Biochemist: This site on the ribosomal processing cysteine protease Prp from Agathobacter mixes greasy helical surface with amides and carboxylates. How does a 78-residue minibinder cover the one while satisfying the other?

Target sequence: MITVTIYQRCNNQHKEIIGYEMKGHAGYAESGFDIYCSAVSVLAITTANSLEQIAHVSIKEKESDGYLKIQITDEPNEASQILLQSMILGLKGILNDNGKKFLKVNFEEV

Starting binder: MSDKIRLVFPLLDEDISSKLKLPFENGDGISFSVYMEDGKLYIDLDSSTDPELVERFERLMERYVDNLNAAIALIESQ

A model of the two together, with the target as the first chain:
């Protein structure tokens, strides 16, 4: 099971995404499970690079085996929110393509 | 020496390059890598990956890349 946690902050009744965490063991059961881990990893890594290079926000990243955490350390901007929503749309696409057995997406208020 | 299956997807931002190159391994499963270079997304899969799973994965990634490129276009039009 891979778990993605999306961190949100409420700012004057406006919710903004300020980071995310991907963790989990792609515990082997069938080879089909590996492609979902790969897909989630692509979304998470690509979004992190896009936040820096396209949205031009500063991020703090922690990475280790089966773990990635991204925190926006600047004030979020509109570009960052568009990119983060694109990642969430991609995660929902994985869930709808039989990924519900392997992927859980959580939203947490911080 | 095991070969890799390489998938390549063009991105609308030709200057984007990956700082993070994170192989996501499951210990018993498929080793892969993902990175971006010169406006392309590269994904390397183990050559032993079931072709049906590669096809499904490629379709997932095509959909995601289309959405990402739409997001890039929107951001750059502002």

Structural biologist: It starts with a helix, strands and a long loop laid against the target. All structures and effects here are computed, not measured.

Biochemist: The first round is Asn67Glu, where the binder's helix touches target Leu89. Is it a predicted improvement or regression?

Structural biologist: Neither; it performs on par. Glutamate still touches Leu89, and we keep asparagine.

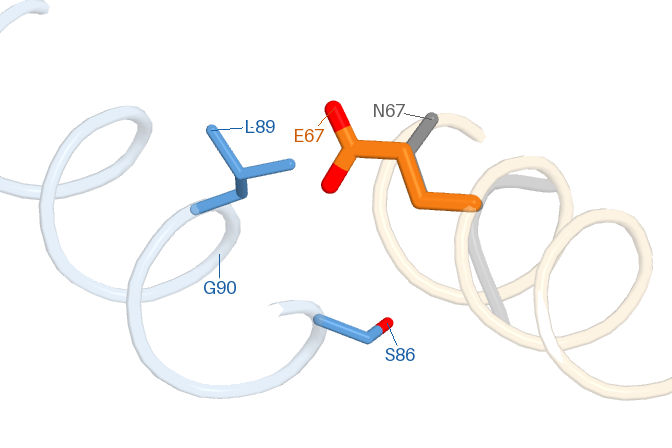
Asn67Glu near target Ser86, Leu89 and Gly90, with the old side chain gray, the new one orange and target residues blue. Dashes in these pictures mark polar contacts in a single prediction; the text goes by what most predictions agree on, which may be fewer bonds.

Biochemist: Is Ile72Val, against target Ile54, likely to harm binding?

Structural biologist: No, likely neutral. Valine still reaches Ile54, so the extra carbon seems dispensable. Isoleucine stays.

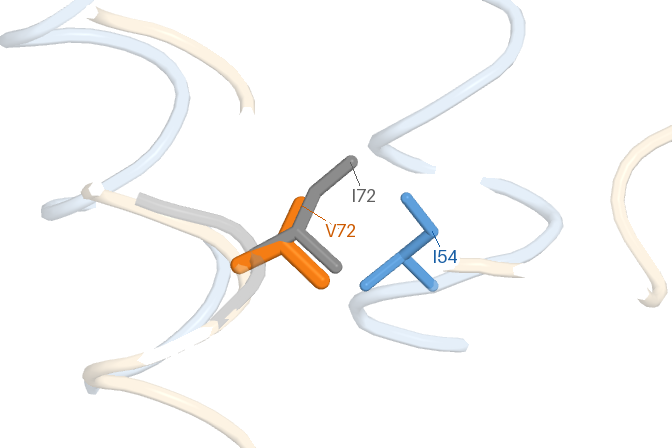
Ile72Val beside target Ile54.

Biochemist: Binder Phe24, in the loop, rests on target Ser41. Does Phe24Ile raise, lower or preserve predicted binding?

Structural biologist: It preserves it. Isoleucine touches target Ser41 and Ile45, suggesting the ring is unnecessary, but isn't adopted.

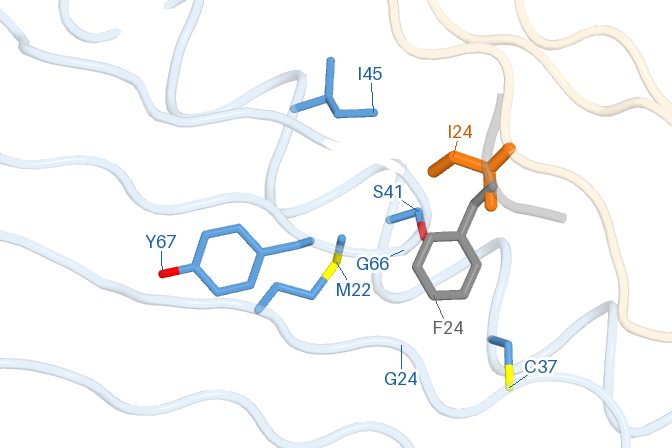
Phe24Ile with target residues including Ser41 and Ile45.

Biochemist: Binder Lys19 hydrogen-bonds through its backbone to target Asn49. Is Lys19Arg better or worse in the model?

Structural biologist: Better, and it becomes the best design so far. Arginine keeps that bond, lies against target Glu52 and forms salt bridges with Glu52 and Glu61. Engaging this acidic patch probably explains the gain.

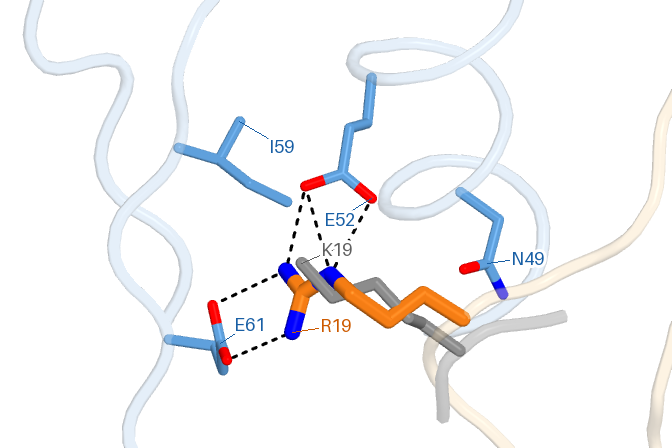
Lys19Arg with target Asn49, Glu52, Ile59 and Glu61.

Biochemist: In that design, binder Phe24 touches target Met22 and Gly66. Is Phe24Arg expected to hurt?

Structural biologist: No, it's likely beneficial, and we carry it forward with Arg19. Arg24 has no lasting target contact, so its own contacts don't explain this. Binder Ser17 regains a backbone hydrogen bond to target Gln53, so perhaps the loop settles better.

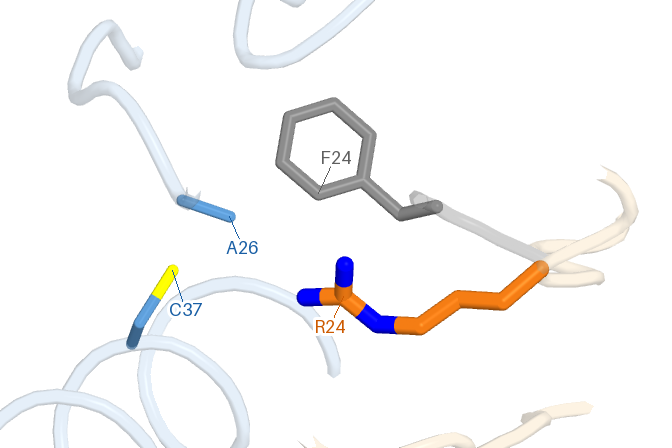
Phe24Arg near target Ala26 and Cys37, with the old binder laid onto the new pose.

Biochemist: What does Leu74Arg, where the binder's helix meets target Ile82, do to predicted binding?

Structural biologist: It preserves it. Arginine still touches Ile82, its hydrocarbon stem presumably standing in for leucine. We keep Leu74.

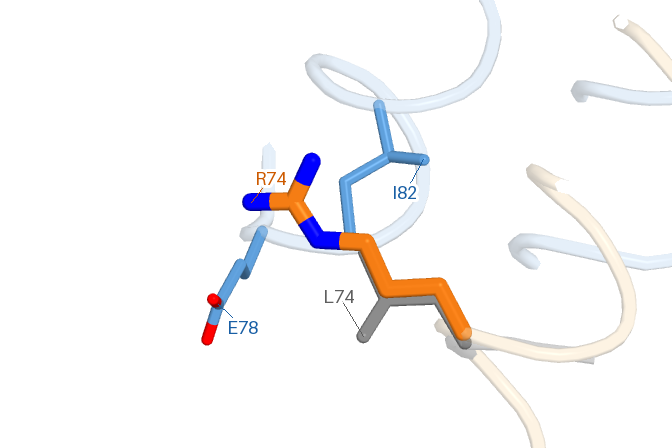
Leu74Arg with target Glu78 and Ile82.

Biochemist: Binder Phe32, on a strand, covers target Ser38 and Val42. Is Phe32Met a predicted step forward or back?

Structural biologist: Back, so phenylalanine stays. Methionine reaches both residues, but binder Leu60 loses target Ile94. A rigid ring may fill this space better than a flexible chain.

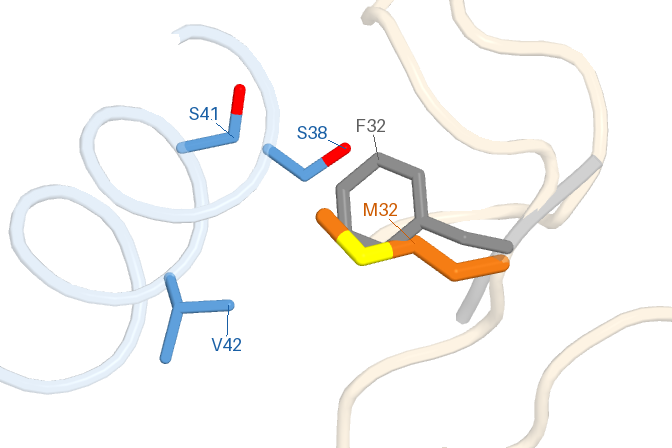
Phe32Met with target Ser38, Ser41 and Val42.

Biochemist: Binder Tyr64 sits against target Leu43 and Thr46. Is Tyr64Trp likely to be harmful?

Structural biologist: No, likely neutral. Tryptophan touches target Leu43, Ser86 and Met87 and hydrogen-bonds to Thr46, while binder Leu60 loses target Ile94. The changes may cancel, and tyrosine stays.

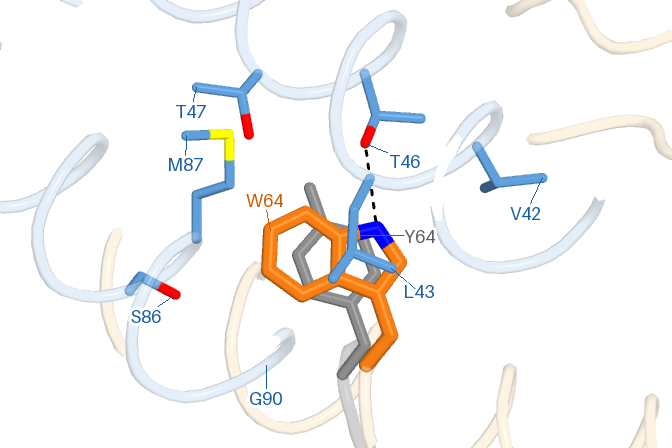
Tyr64Trp with target residues including Leu43, Thr46, Ser86 and Met87.

Biochemist: Gly27, in the binder's loop, has no persistent target contact. How does Gly27Ala affect computed binding?

Structural biologist: It lowers it sharply, so we keep glycine. Alanine makes no lasting contact either, but binder Ser17 and Arg19 lose their backbone bonds to target Gln53 and Asn49. The loop may need a backbone shape that only glycine adopts comfortably.

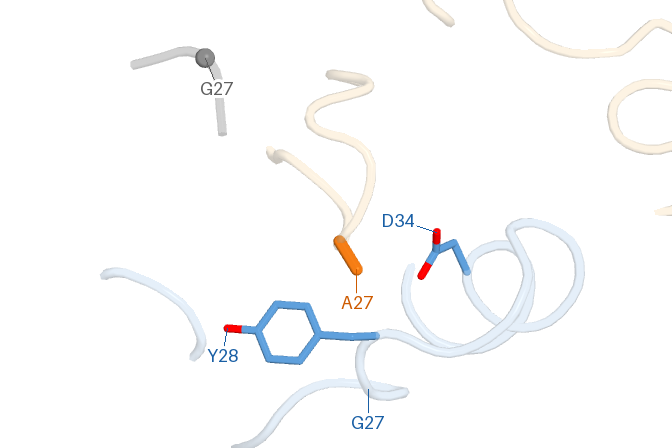
Gly27Ala near target Gly27, Tyr28 and Asp34, with the old binder laid onto the new pose.

Biochemist: Binder Met36 lies along target Thr46 and Asn49. Is Met36Phe a predicted improvement or regression?

Structural biologist: A regression, and we drop it. The ring touches both, but the binder's loop loses contacts, including Asp13 with target Ile54 and Ser17 with target Gln53. The stiffer side chain may crowd that loop.

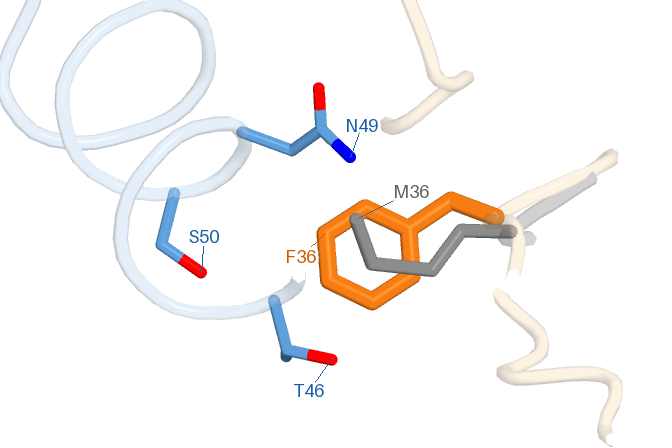
Met36Phe with target Thr46, Asn49 and Ser50.

Biochemist: Binder Ile16 touches target Gln53 and Ile54. Would Ile16Met be expected to weaken binding?

Structural biologist: No, it's likely neutral. Methionine also reaches target Asn49 and Ser50, while binder Arg19 stops resting against target Glu52. The wider reach apparently buys nothing overall, so isoleucine remains.

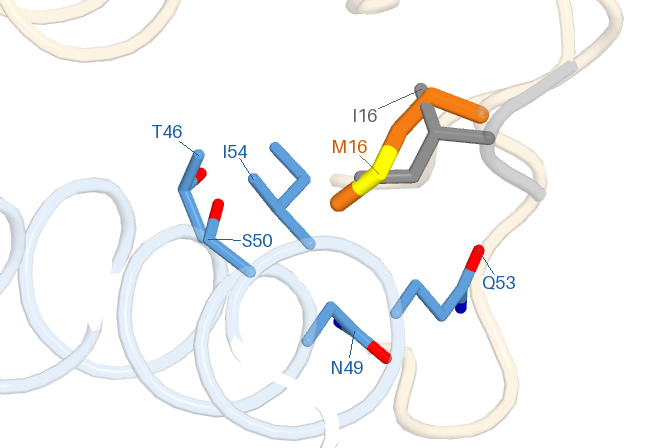
Ile16Met with target Thr46, Asn49, Ser50, Gln53 and Ile54.

Biochemist: Binder Phe57 nestles against target Ile35, Ser38 and Ala39. Does Phe57Tyr raise, lower or preserve modelled binding?

Structural biologist: It lowers it, so phenylalanine stays. Tyrosine keeps those neighbors and hydrogen-bonds to Ser38, yet binder Arg19 loses its backbone bond to target Asn49, and binder Leu20 leaves target Glu61. Accommodating the hydroxyl may shift the binder at the loop's expense.

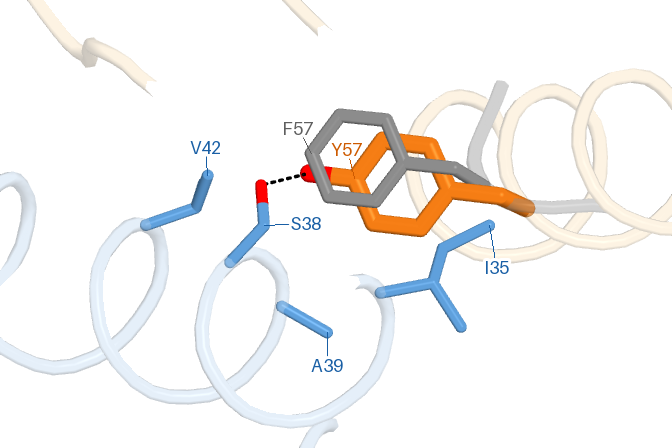
Phe57Tyr with target Ile35, Ser38, Ala39 and Val42.

Biochemist: Binder Arg56 hydrogen-bonds to target Tyr36. Is Arg56Lys predicted to beat the best design so far or trail it?

Structural biologist: Neither. Lysine keeps the bond and touches target Ile35, so either long donor seems adequate. We retain arginine.

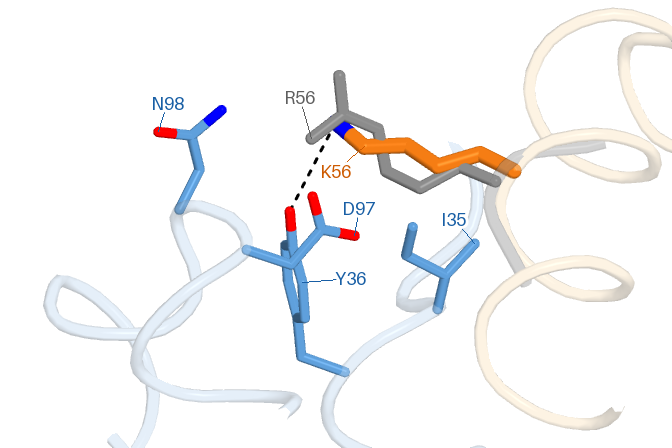
Arg56Lys with target Ile35, Tyr36, Asp97 and Asn98.

Biochemist: Is Leu53Asn, where the binder's helix touches target Ile35, likely to do harm?

Structural biologist: No, likely neutral. Asparagine keeps the contact, suggesting this spot needn't be greasy. Leucine stays.

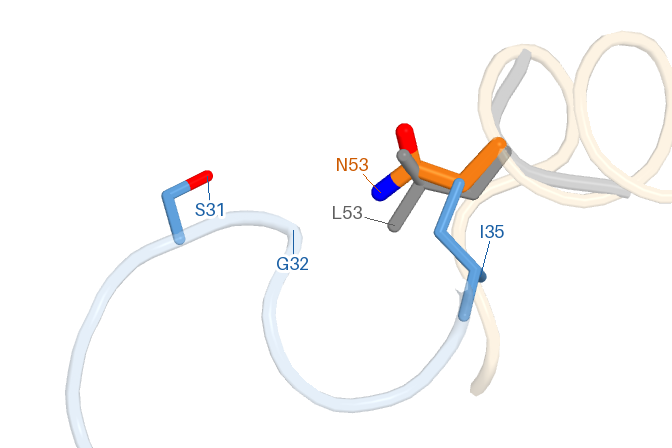
Leu53Asn with target Ser31, Gly32 and Ile35.

Biochemist: Binder Arg19 has its backbone bond to target Asn49 and salt bridges to Glu52 and Glu61. What does Arg19Ser do to predicted binding?

Structural biologist: It preserves it, though we keep arginine. Serine loses the salt bridges, retains the backbone bond and adds hydrogen bonds to Asn49 and Glu52. Both residues engage Glu52, which lysine didn't, so that may matter more than charge.

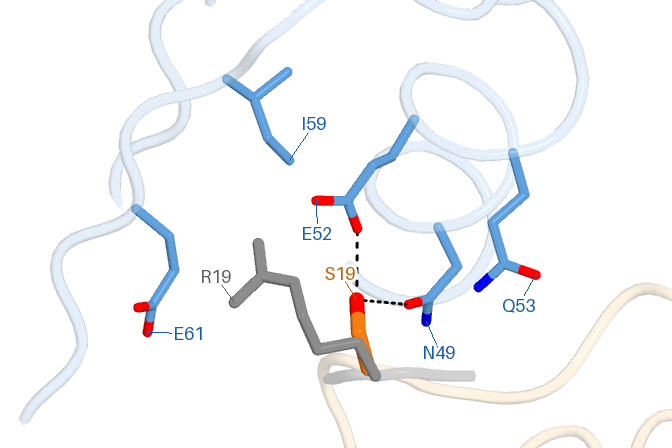
Arg19Ser with target Asn49, Glu52, Gln53, Ile59 and Glu61.

Biochemist: Binder Ser18 also touches target Asn49. Is Ser18Asn a predicted improvement or regression?

Structural biologist: A large regression, so serine stays. Asparagine hydrogen-bonds to Asn49, but binder Arg19 loses its backbone bond there and binder Asp13 leaves target Ile54. The larger side chain probably displaces the loop.

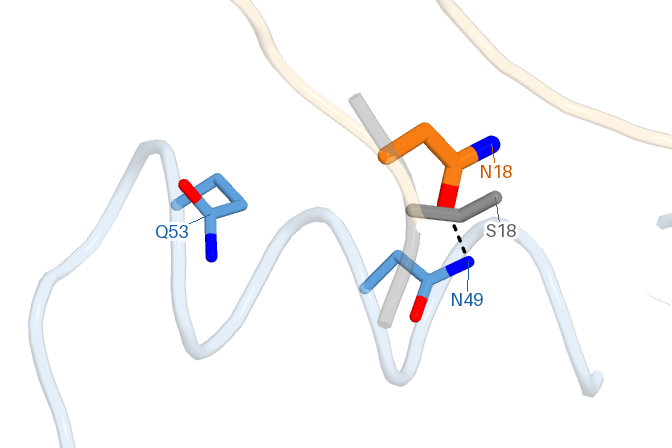
Ser18Asn with target Asn49 and Gln53.

Biochemist: Leu41, on a binder strand, only grazes target Val42 and Thr46. Is Leu41Gln likely to hurt binding?

Structural biologist: Yes, severely in the prediction, and we drop it. Glutamine just brushes Thr46, the binder shifts, and its Asp13 and Ile16 both lose target Ile54. Leucine may support the binder's own hydrophobic core, which an amide would unsettle.

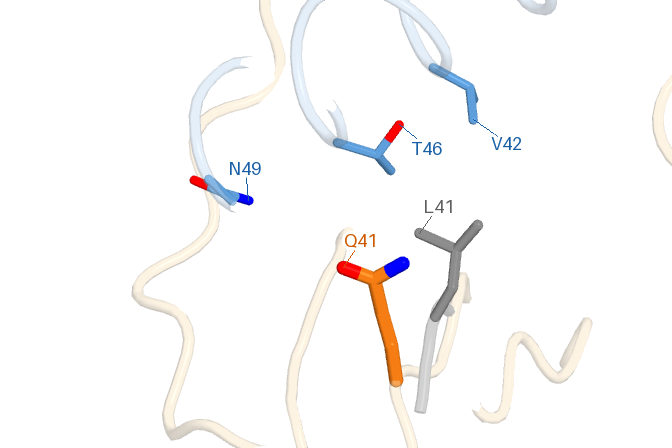
Leu41Gln with target Val42, Thr46 and Asn49.

Biochemist: Which design comes out best overall?

Structural biologist: The one with Lys19Arg + Phe24Arg. It is predicted to bind far better than the start, with a confidently modelled interface.

Final binder: MSDKIRLVFPLLDEDISSRLKLPRENGDGISFSVYMEDGKLYIDLDSSTDPELVERFERLMERYVDNLNAAIALIESQ

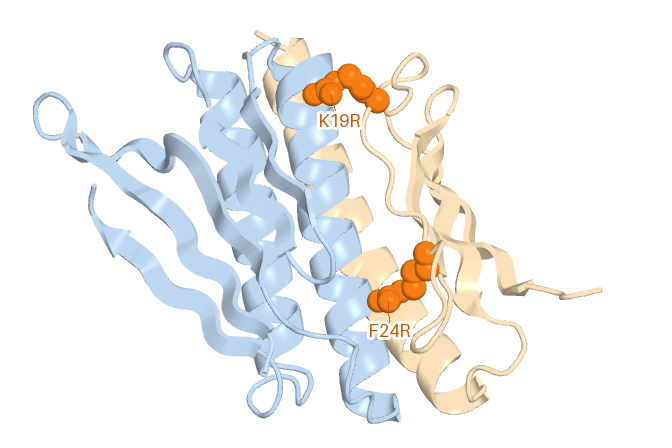
The final complex, with the target pale blue, the binder pale orange and the side chains that differ from the start as orange spheres.

Biochemist: So what does this target want from a binder?

Structural biologist: The predictions favor nonpolar cover for the target helix from Ile35 to Thr46: phenylalanine at binder positions 32 and 57, flexible methionine at 36, and a large aromatic at 64. They also favor a loop whose backbone bonds to target Asn49 and Gln53, with small serine at binder position 18 and arginine or serine at 19 to engage target Glu52. At binder position 24, arginine is preferred to phenylalanine, for unclear reasons.

Binder positions 16, 53, 56, 67, 72 and 74 tolerate the substitutions tried. The predictions argue against added bulk at 18 or 36, a hydroxyl at 57, or trading the ring at 32 for methionine, and a new hydrogen bond can cost more than it earns. They also favor keeping binder Gly27 and Leu41, which hardly meet the target but appear to hold the interface in shape.